Student: The target is a plasmid stabilization protein from Spirosoma, with this sequence: MTVNNWELLYSDNFLEELAAIQQYVSQFSSVRARKLTSGIMSFTVNKIPLNPHAYVEYTIMKTPDAIYRRALYKHDYAIVYKIQMDSLLFLDVYHTSRNKDV

The starting nanobody is: QVQLQESGGGLVQAGGSLRLSCAASGRTSSLKIMGWFRQAPGKEREFVAAIFLLIGYTKYVDSVKGRFTISRDNSKNTVYLEMNSLKPEDTAVYYCGASSTYSFNADDESKYDYWGQGTQVTVSS

Predicted complex (target, then binder):
Amino acid sequence: MTVNNWELLYSDNFLEELAAIQQYVSQFSSVRARKLTSGIMSFTVNKIPLNPHAYVEYTIMKTPDAIYRRALYKHDYAIVYKIQMDSLLFLDVYHTSRNKDV
Amino acid sequence: QVQLQESGGGLVQAGGSLRLSCAASGRTSSLKIMGWFRQAPGKEREFVAAIFLLIGYTKYVDSVKGRFTISRDNSKNTVYLEMNSLKPEDTAVYYCGASSTYSFNADDESKYDYWGQGTQVTVSS
């Protein structure tokens, strides 16, 4: 099923980074880790597709049509995605304290 | 190159429980999502539940939320469907599917590359 006519795709890197975050948080609480993972996935499914162009350009990957975007989940996690013709491709997720370049 | 084998189906009274298993064999390292679909006689196959194998993210059809739980044991290349509070309308052949791509459209059967032969679940009133 598409969301607002978007197919939602996840790169291997996105899921590997999310799994790394999940593993790190699970050292302190497995419940919090699962809830964080579900919250980030829900954000990619229920919030970002409502208006993908409303989120800021991911300026590390500048393009003339600004198709790389960066959305913040609860101020703590950045989600990087690419807007394609009929799909959103989720590329990366990281904690904002890390100042990550992609 | 991937084979899926379902087990755990059977006859159960309404209100009862069953646990289905789906064991994957072959080149399983490529698998990203596994899921359960079901088909009642004269009906189209419908989505039940799916799990993203790497992170454990799960997805359910609304009619089974709170009653069914999908889980995985990656060390055994196996997913489970724990079915509680079973109703006669849950009667169907349950099929396990697997996909080598990560897509939220895990409820779309066309996204699945591999299928098991199915296991019958019958819920009597």
């Amino acid at each position: 099923m598409t969301v607002n006519n978007w197919e939602l795709l996840y790169s291997d890197n996105f899921l590997e980074e999310l799994a790394a975050i999940q593993q790190y948080v699970s050292q302190f609480s497995s419940v919090r880790a699962r809830k964080l993972t579900s919250g980030i996935m829900s954000f990619t499914v229920n919030k970002i597709p409502l208006n993908p162009h409303a989120y800021v350009e991911y300026t590390i990957m500048k393009t003339p049509d600004a198709i790389y975007r960066r959305a913040l989940y609860k101020h703590d996690y950045a989600i990087v995605y690419k807007i394609q013709m009929d799909s959103l491709l989720f590329l990366d997720v990281y904690h904002t304290s890390r100042n990550k370049d992609v | 190159q991937v084979q899926l084998q379902e087990s755990g189906g059977g006859l159960v009274q309404a209100g009862g429980s069953l646990r289905l298993s789906c064991a994957a064999s072959g080149r399983t390292s490529s698998l990203k999502i596994m899921g359960w679909f079901r088909q009642a006689p004269g009906k189209e196959r419908e989505f039940v539940a799916a799990i993203f194998l790497l992170i454990g993210y799960t997805k359910y059809v609304d009619s089974v939320k709170g009653r069914f739980t999908i889980s995985r044991d990656n060390s055994k290349n196996t997913v489970y469907l724990e079915m509680n509070s079973l109703k006669p309308e849950d009667t169907a052949v349950y099929y396990c599917g697997a996909s080598s791509t990560y897509s939220f459209n895990a409820d779309d059967e066309s996204k699945y590359d591999y299928w098991g032969q199915g296991t019958q679940v019958t819920v009597s009133s």

Tutor: All structures and effects here come from a structural model, so they are plausible predictions that remain unverified.

Student: Numbering each chain sequentially, what does F104A/N105Q do in the binder's CDR3?

Tutor: It is predicted to stabilize the complex greatly, and becomes the baseline. Ala104 keeps the old phenylalanine's backbone hydrogen bond and contact with target Leu8, while trading target Val45 for Tyr10. Asn105 only grazed target Glu7, whereas the longer Gln105 meets Thr2 and hydrogen bonds to the Leu8 backbone. Binder Lys111 also nestles against Glu7, its salt-bridge partner. The loop may fit the target's strand more closely, though neither mutation can be credited alone.

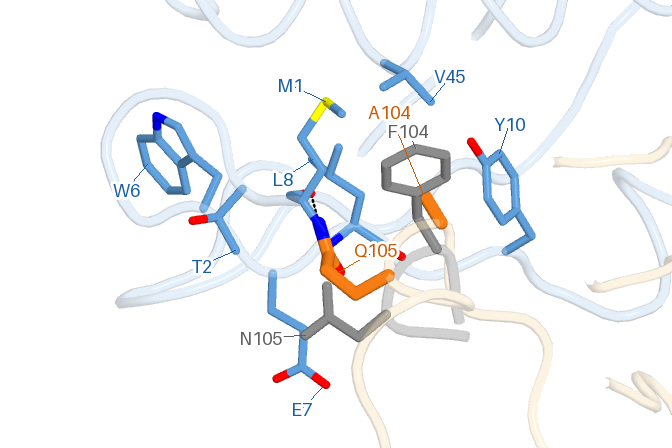
F104A/N105Q near target Glu7, Leu8, Tyr10 and Val45, with old side chains gray, new ones orange and target residues blue. Only one of the repeated predictions is pictured each time, with dashes for its possible hydrogen bonds; some don't hold up in repeat predictions, and the text doesn't count them.

Student: What about F52W/Y57L/S103H/A104S?

Tutor: These are predicted to destabilize the complex severely, leaving no reliable binding arrangement. In the baseline's CDR2, Phe52 rests against target Tyr10 and Met41, and Tyr57 against Ser38 and Met41. Reshaping both may spoil the fit around that methionine, but the CDR3 mutations could also contribute.

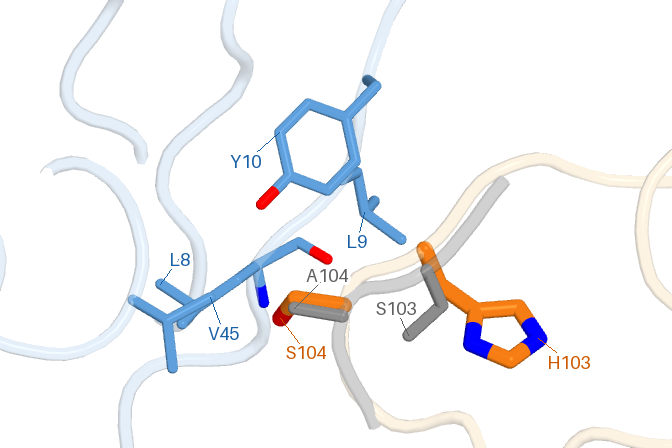
A104S/S103H overlaid on the baseline pose, near target Leu8, Leu9 and Tyr10.

Student: And K32R/A104F/Q105R/D113N?

Tutor: The prediction is strong destabilization. Arg32, in CDR1, preserves the salt bridge to target Asp12, and position 113 stays out of contact. Phe104 reaches target Met1 and Val45, but Arg105 lies against Glu7 without glutamine's bond to Leu8. Binder Tyr102 also loses its backbone hydrogen bond to target Tyr10. Extra contact apparently cannot make up for poorer pairing with the strand.

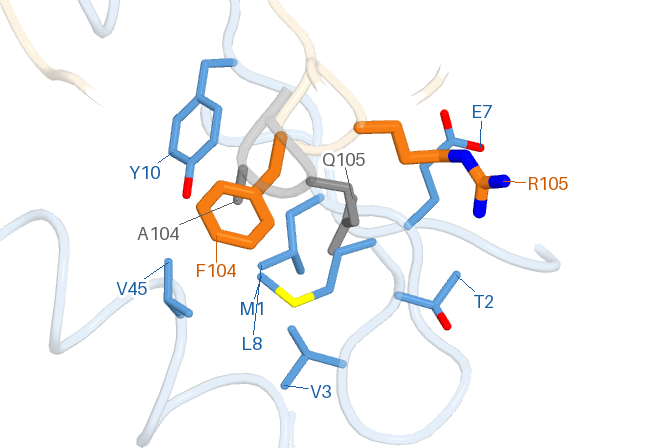
A104F/Q105R beside target Met1, Glu7, Leu8 and Val45.

Student: How does F52V/Y102D fare?

Tutor: It is predicted to destabilize the complex so much that the binder's placement becomes uncertain. Both original rings touch target Tyr10, with Phe52 also covering Met41 and Tyr102 covering Leu15. Valine offers less surface, and aspartate would bring a charge to a largely nonpolar patch, so either could be responsible.

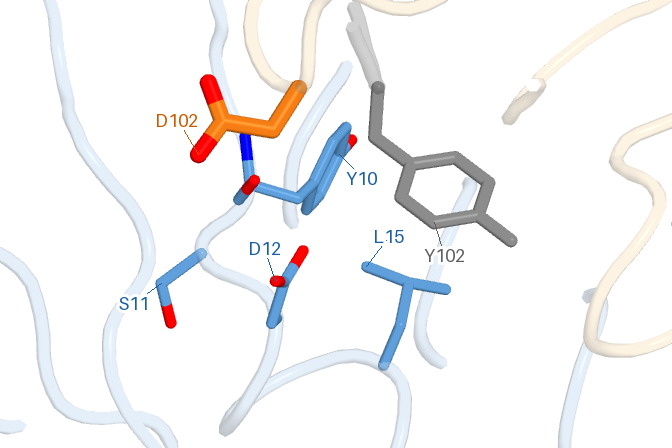
Y102D overlaid on the baseline pose, near target Tyr10, Asp12 and Leu15.

Student: What happens with L54S/S103F?

Tutor: A large loss of stability is predicted. Binder Leu54 lies across Leu15, Glu16 and Ala19 on a target helix, which the small, polar serine only brushes. Phe103, like the serine it replaces, makes little contact with the strand. Binder Ile55 picks up target Leu18, but Gln105 loses its bond to target Leu8. Uncovering the helix is a plausible cost.

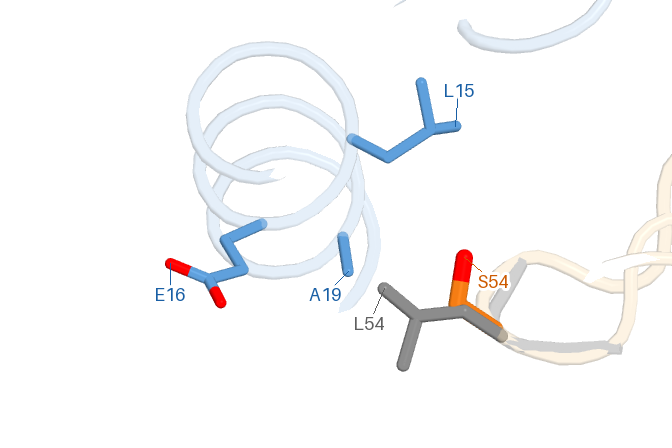
L54S beside target Leu15, Glu16 and Ala19.

Student: What does T101H/Y102N/D107N/K111P do?

Tutor: It is predicted to destabilize the complex sharply. Asn102 retains tyrosine's backbone bond to target Tyr10 and its contacts with Tyr10 and Leu15, while positions 101 and 107 have little contact before or after. Pro111, however, gives up the salt bridge to target Glu7, and binder Ile55 slips off target Leu15. The missing charge pair may matter, as may proline's constraint on the loop.

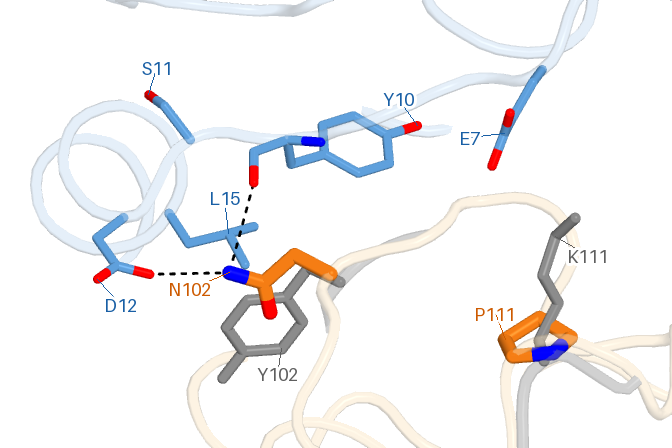
Y102N/K111P near target Glu7, Tyr10 and Leu15.

Student: How about Q105F/D107Q?

Tutor: The complex is predicted to be far less stable. Phe105 spreads over target Met1, Thr2 and Glu7, and the previously unengaged position 107 now touches Met1. But a phenyl ring cannot supply glutamine's hydrogen bond to the Leu8 backbone, and binder Phe52 loses target Tyr10. Contacts at the target's N-terminus seem a poor exchange for those.

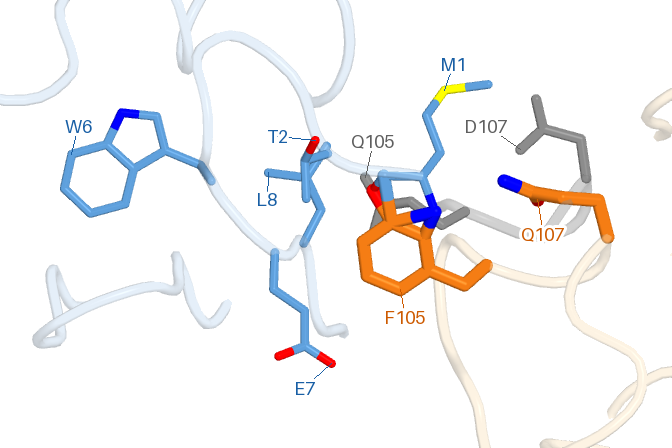
Q105F/D107Q near target Met1, Thr2, Glu7 and Leu8.

Student: And L54W/Y57L/Y102Q/A104W?

Tutor: Severe destabilization is predicted, and no dependable pose emerges. The set removes the binder's rings next to target Met41 and Tyr10, and puts tryptophans where leucine meets the helix and alanine meets the strand. Crowding and lost aromatic contact are both possible explanations.

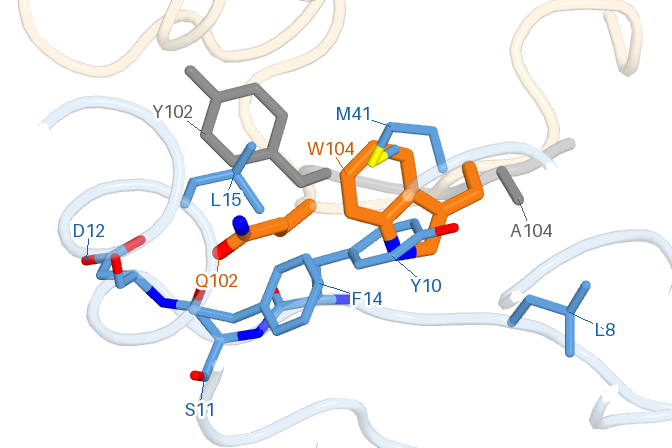
A104W/Y102Q overlaid on the baseline pose, near target Leu8, Tyr10 and Leu15.

Student: What comes of F52M/I55L/Y57N/D107I?

Tutor: They are predicted to destabilize the complex heavily, with the docking left unresolved. Baseline Ile55 touches target Leu15, Ala19, Thr37 and Met41, and forms a backbone hydrogen bond to Gln22. Leucine branches differently, and the neighboring binder rings at 52 and 57 disappear too. Every CDR2 residue covering Met41 changes at once, which probably disrupts the fit.

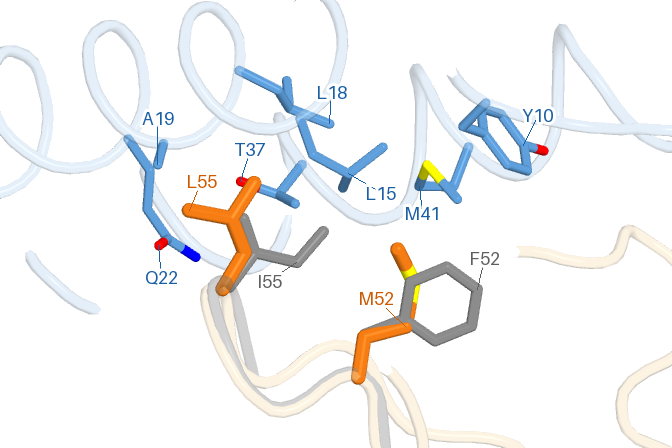
I55L/F52M overlaid on the baseline pose, near target Leu15, Ala19, Thr37 and Met41.

Student: What is the effect of F52H/Y57V/K59R/Q105Y?

Tutor: Predicted stability falls steeply, and the model cannot place the binder with confidence. Histidine is more polar than Phe52 and valine smaller than Tyr57, which may leave target Met41 poorly covered. The glutamine bonded to target Leu8 also goes. Binder Lys59 only skims target Met1, so it has little contact to lose.

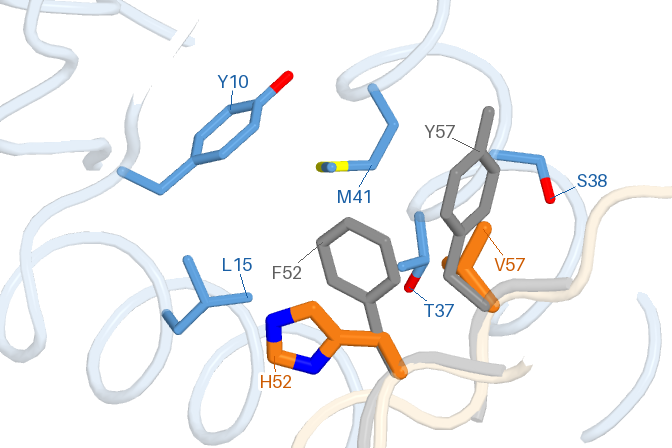
F52H/Y57V overlaid on the baseline pose, near target Tyr10, Ser38 and Met41.

Student: And K32Q/Y102E/A104F/D107G?

Tutor: This combination is predicted to destabilize the complex greatly, and yields no trustworthy pose. Neutral glutamine cannot form Lys32's salt bridge to target Asp12, while Glu102 would add negative charge nearby, where tyrosine covers Tyr10 and Leu15. That suggests an electrostatic mismatch, although bulk at 104 or flexibility at 107 may contribute.

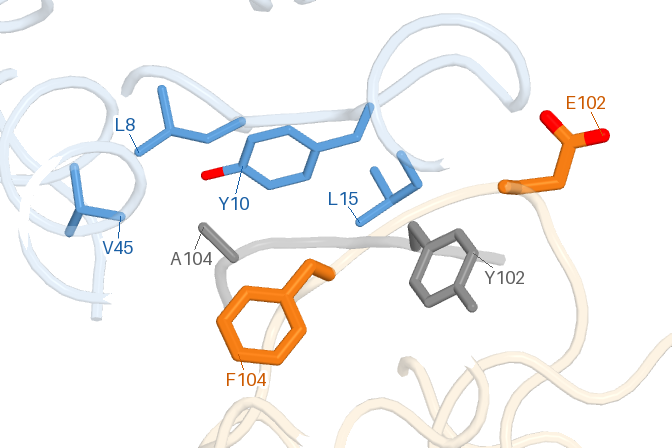
Y102E/A104F overlaid on the baseline pose, near target Leu8, Tyr10, Leu15 and Val45.

Student: How does Y57D/D107T turn out?

Tutor: It is predicted to be strongly destabilizing, with no settled binding mode. Binder Asp107 has no lasting target contact, so suspicion falls on position 57, where a short, charged side chain replaces the ring against target Ser38 and Met41. An indirect effect of Thr107 on the loop remains possible.

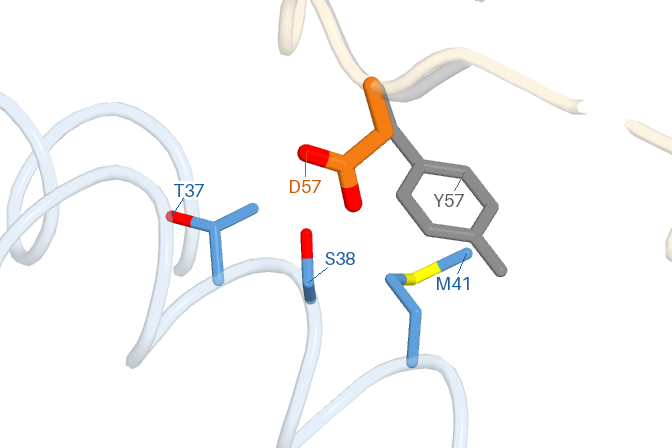
Y57D overlaid on the baseline pose, near target Thr37, Ser38 and Met41.

Student: What about L54M/Y57E?

Tutor: Here too the prediction is major destabilization and an uncertain pose. Methionine keeps the nonpolar character of binder Leu54, which faces target Leu15 and Ala19. Glutamate is the harsher substitution, again offering a charge to target Met41. It is the likelier cause, though it is not tested alone.

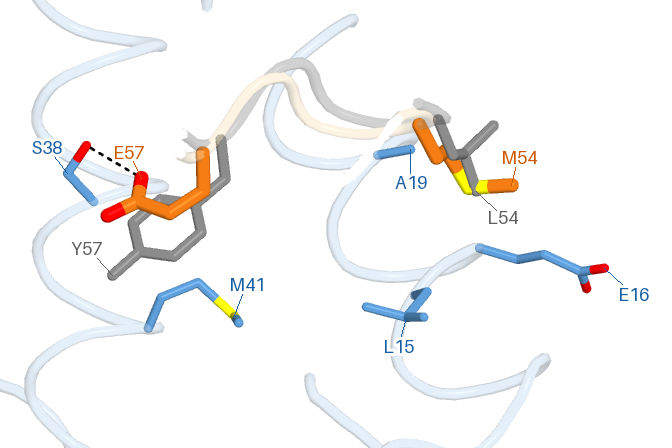
L54M/Y57E near target Leu15, Ala19, Ser38 and Met41.

Student: What does I55V/Y57W/A104D/Q105I do?

Tutor: It is predicted to destabilize the complex markedly, and the binder finds no convincing position. Valine shortens the side chain reaching both target helices, Asp104 would put a charge beside target Leu8 and Tyr10, and Ile105 has no side-chain group to bond with the strand. With so much altered, we learn little about Trp57 itself.

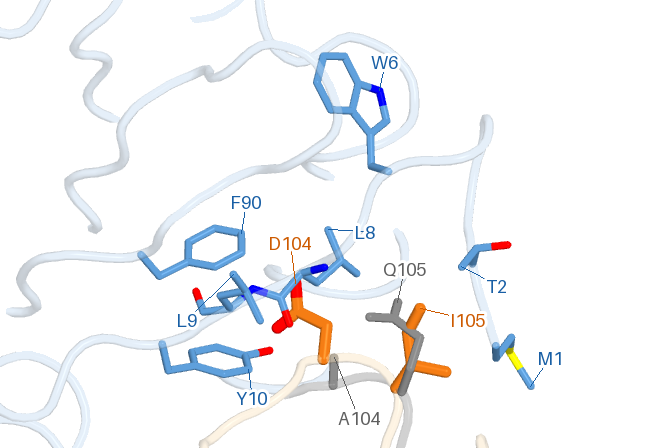
A104D/Q105I overlaid on the baseline pose, near target Thr2, Leu8 and Tyr10.

Student: And L54F/T101I/Y102L/D107V?

Tutor: A steep drop in stability is predicted, again without a credible pose. All the new residues are hydrophobic, but binder Leu54 and Tyr102 already cover target Leu15, and their replacements have different shapes. Thr101 scarcely reaches target Leu9, and Asp107 has no steady partner. Greasier side chains alone appear insufficient.

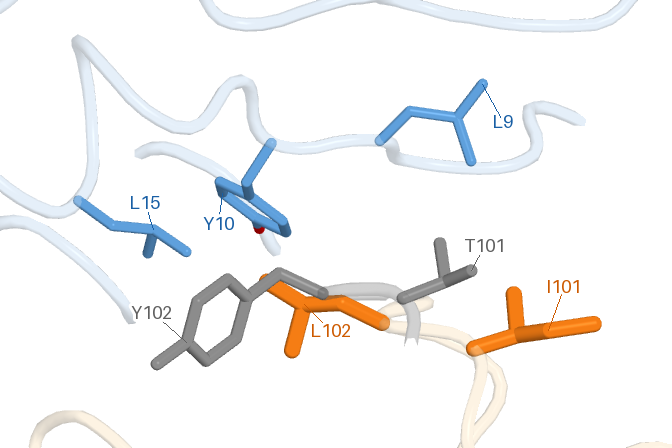
Y102L/T101I near target Leu9, Tyr10 and Leu15.

Student: How does A104Y/Q105N compare?

Tutor: It is predicted to destabilize the complex, clearly but less drastically. Tyr104 keeps the backbone bond to target Leu8 and reaches Val3 and Val45, but loses Tyr10. The shorter Asn105 bonds to the backbone of target Met1 instead of Leu8. This pair resembles the starting phenylalanine and asparagine, supporting the idea that alanine with glutamine suits the strand better.

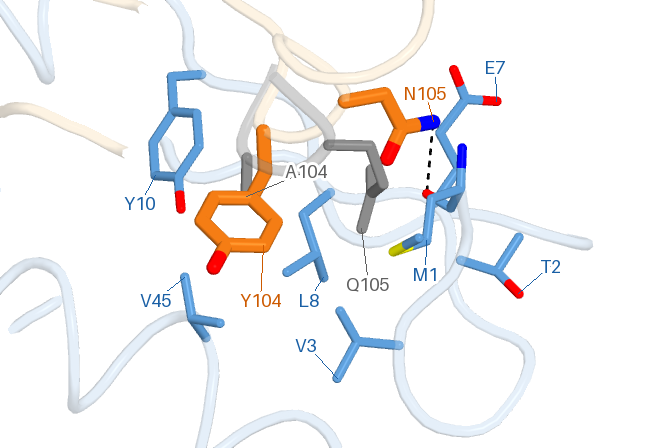
A104Y/Q105N near target Met1, Val3, Leu8 and Val45.

Student: What happens with I55T/S103G/A104S/K111R?

Tutor: The set is predicted to destabilize the complex badly, leaving its geometry in doubt. Threonine puts a hydroxyl where Ile55 sits among target Leu15, Ala19 and Met41. Glycine may loosen the binder segment paired with the strand, and serine adds polarity beside target Leu8. Arg111 keeps the charge facing target Glu7, but no mutation can be singled out.

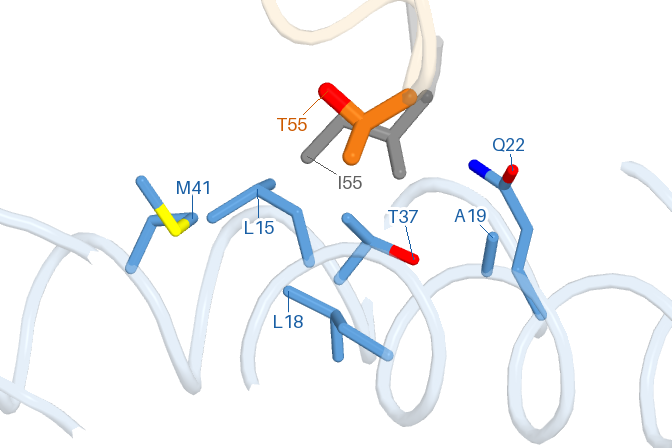
I55T overlaid on the baseline pose, near target Leu15, Ala19, Thr37 and Met41.

Student: And Y57I/T101F/Y102I/Q105Y?

Tutor: The predicted complex is much less stable, with no well-defined docking. Isoleucines replace the tyrosines that cover target Met41, Tyr10 and Leu15, while large rings replace Thr101 and Gln105 beside the strand. Losing broad aromatic surfaces along with glutamine's hydrogen bond could account for it.

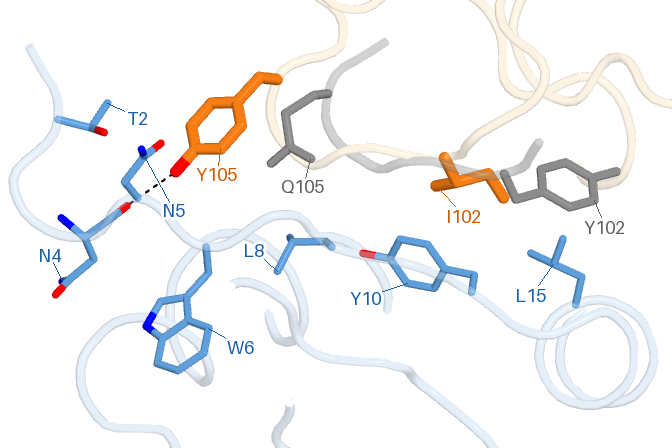
Y102I/Q105Y near target Thr2, Leu8, Tyr10 and Leu15.

Student: What does K32R/Y57W/T101R/S103I do?

Tutor: It is predicted to stabilize the complex, and becomes the new baseline. Ile103 rests against target Leu9, which serine only grazed, and its branched side chain suits a strand-like backbone. Arg32 keeps the salt bridge to target Asp12, Trp57 stays on Met41 while giving up Ser38, and Arg101, like threonine, hardly meets Leu9. The new nonpolar contact is an appealing explanation, but it is not isolated. Arg32 and Trp57 both appeared in destabilizing sets, so a failed combination need not condemn each member.

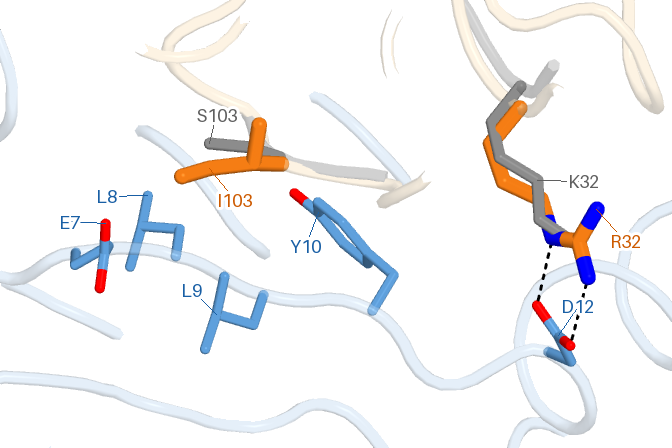
S103I/K32R near target Leu9, Tyr10 and Asp12.

Student: Which design is best overall?

Tutor: This latest one, carrying K32R/Y57W/T101R/S103I/F104A/N105Q. It has a confidently modeled interface and is predicted to form a far more stable complex than the starting nanobody.

Its sequence is: QVQLQESGGGLVQAGGSLRLSCAASGRTSSLRIMGWFRQAPGKEREFVAAIFLLIGWTKYVDSVKGRFTISRDNSKNTVYLEMNSLKPEDTAVYYCGASSRYIAQADDESKYDYWGQGTQVTVSS

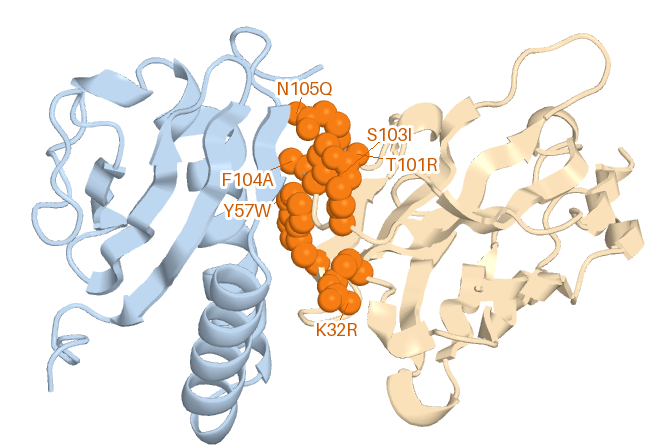
The final complex, with the target pale blue, the binder pale orange and side chains that differ from the start as orange spheres.

Student: So what does this target want from a binder?

Tutor: The predictions favor a CDR3 that pairs with the target's strand, through backbone hydrogen bonds from Tyr102 to target Tyr10 and from Ala104 to target Leu8. They favor an aromatic ring at 102, isoleucine at 103 against target Leu9, and a small alanine at 104 together with Gln105, which in the final design bonds to the backbones of target Trp6 and Leu8.

Over the helices, they favor a well-fitted nonpolar CDR2: Phe52 against target Tyr10 and Met41, Leu54 and Ile55 over Leu15 and Ala19, and tyrosine or tryptophan at 57 on Met41. Positive side chains at binder positions 32 and 111 complement target Asp12 and Glu7.

The predictions disfavor acidic residues at 57 or 102, small polar ones at 54 or 55, bulky rings at 104 or 105, and giving up salt bridges or strand hydrogen bonds for contact with the target's N-terminus. Since every trial combines mutations, these preferences are inferred from patterns rather than established one position at a time.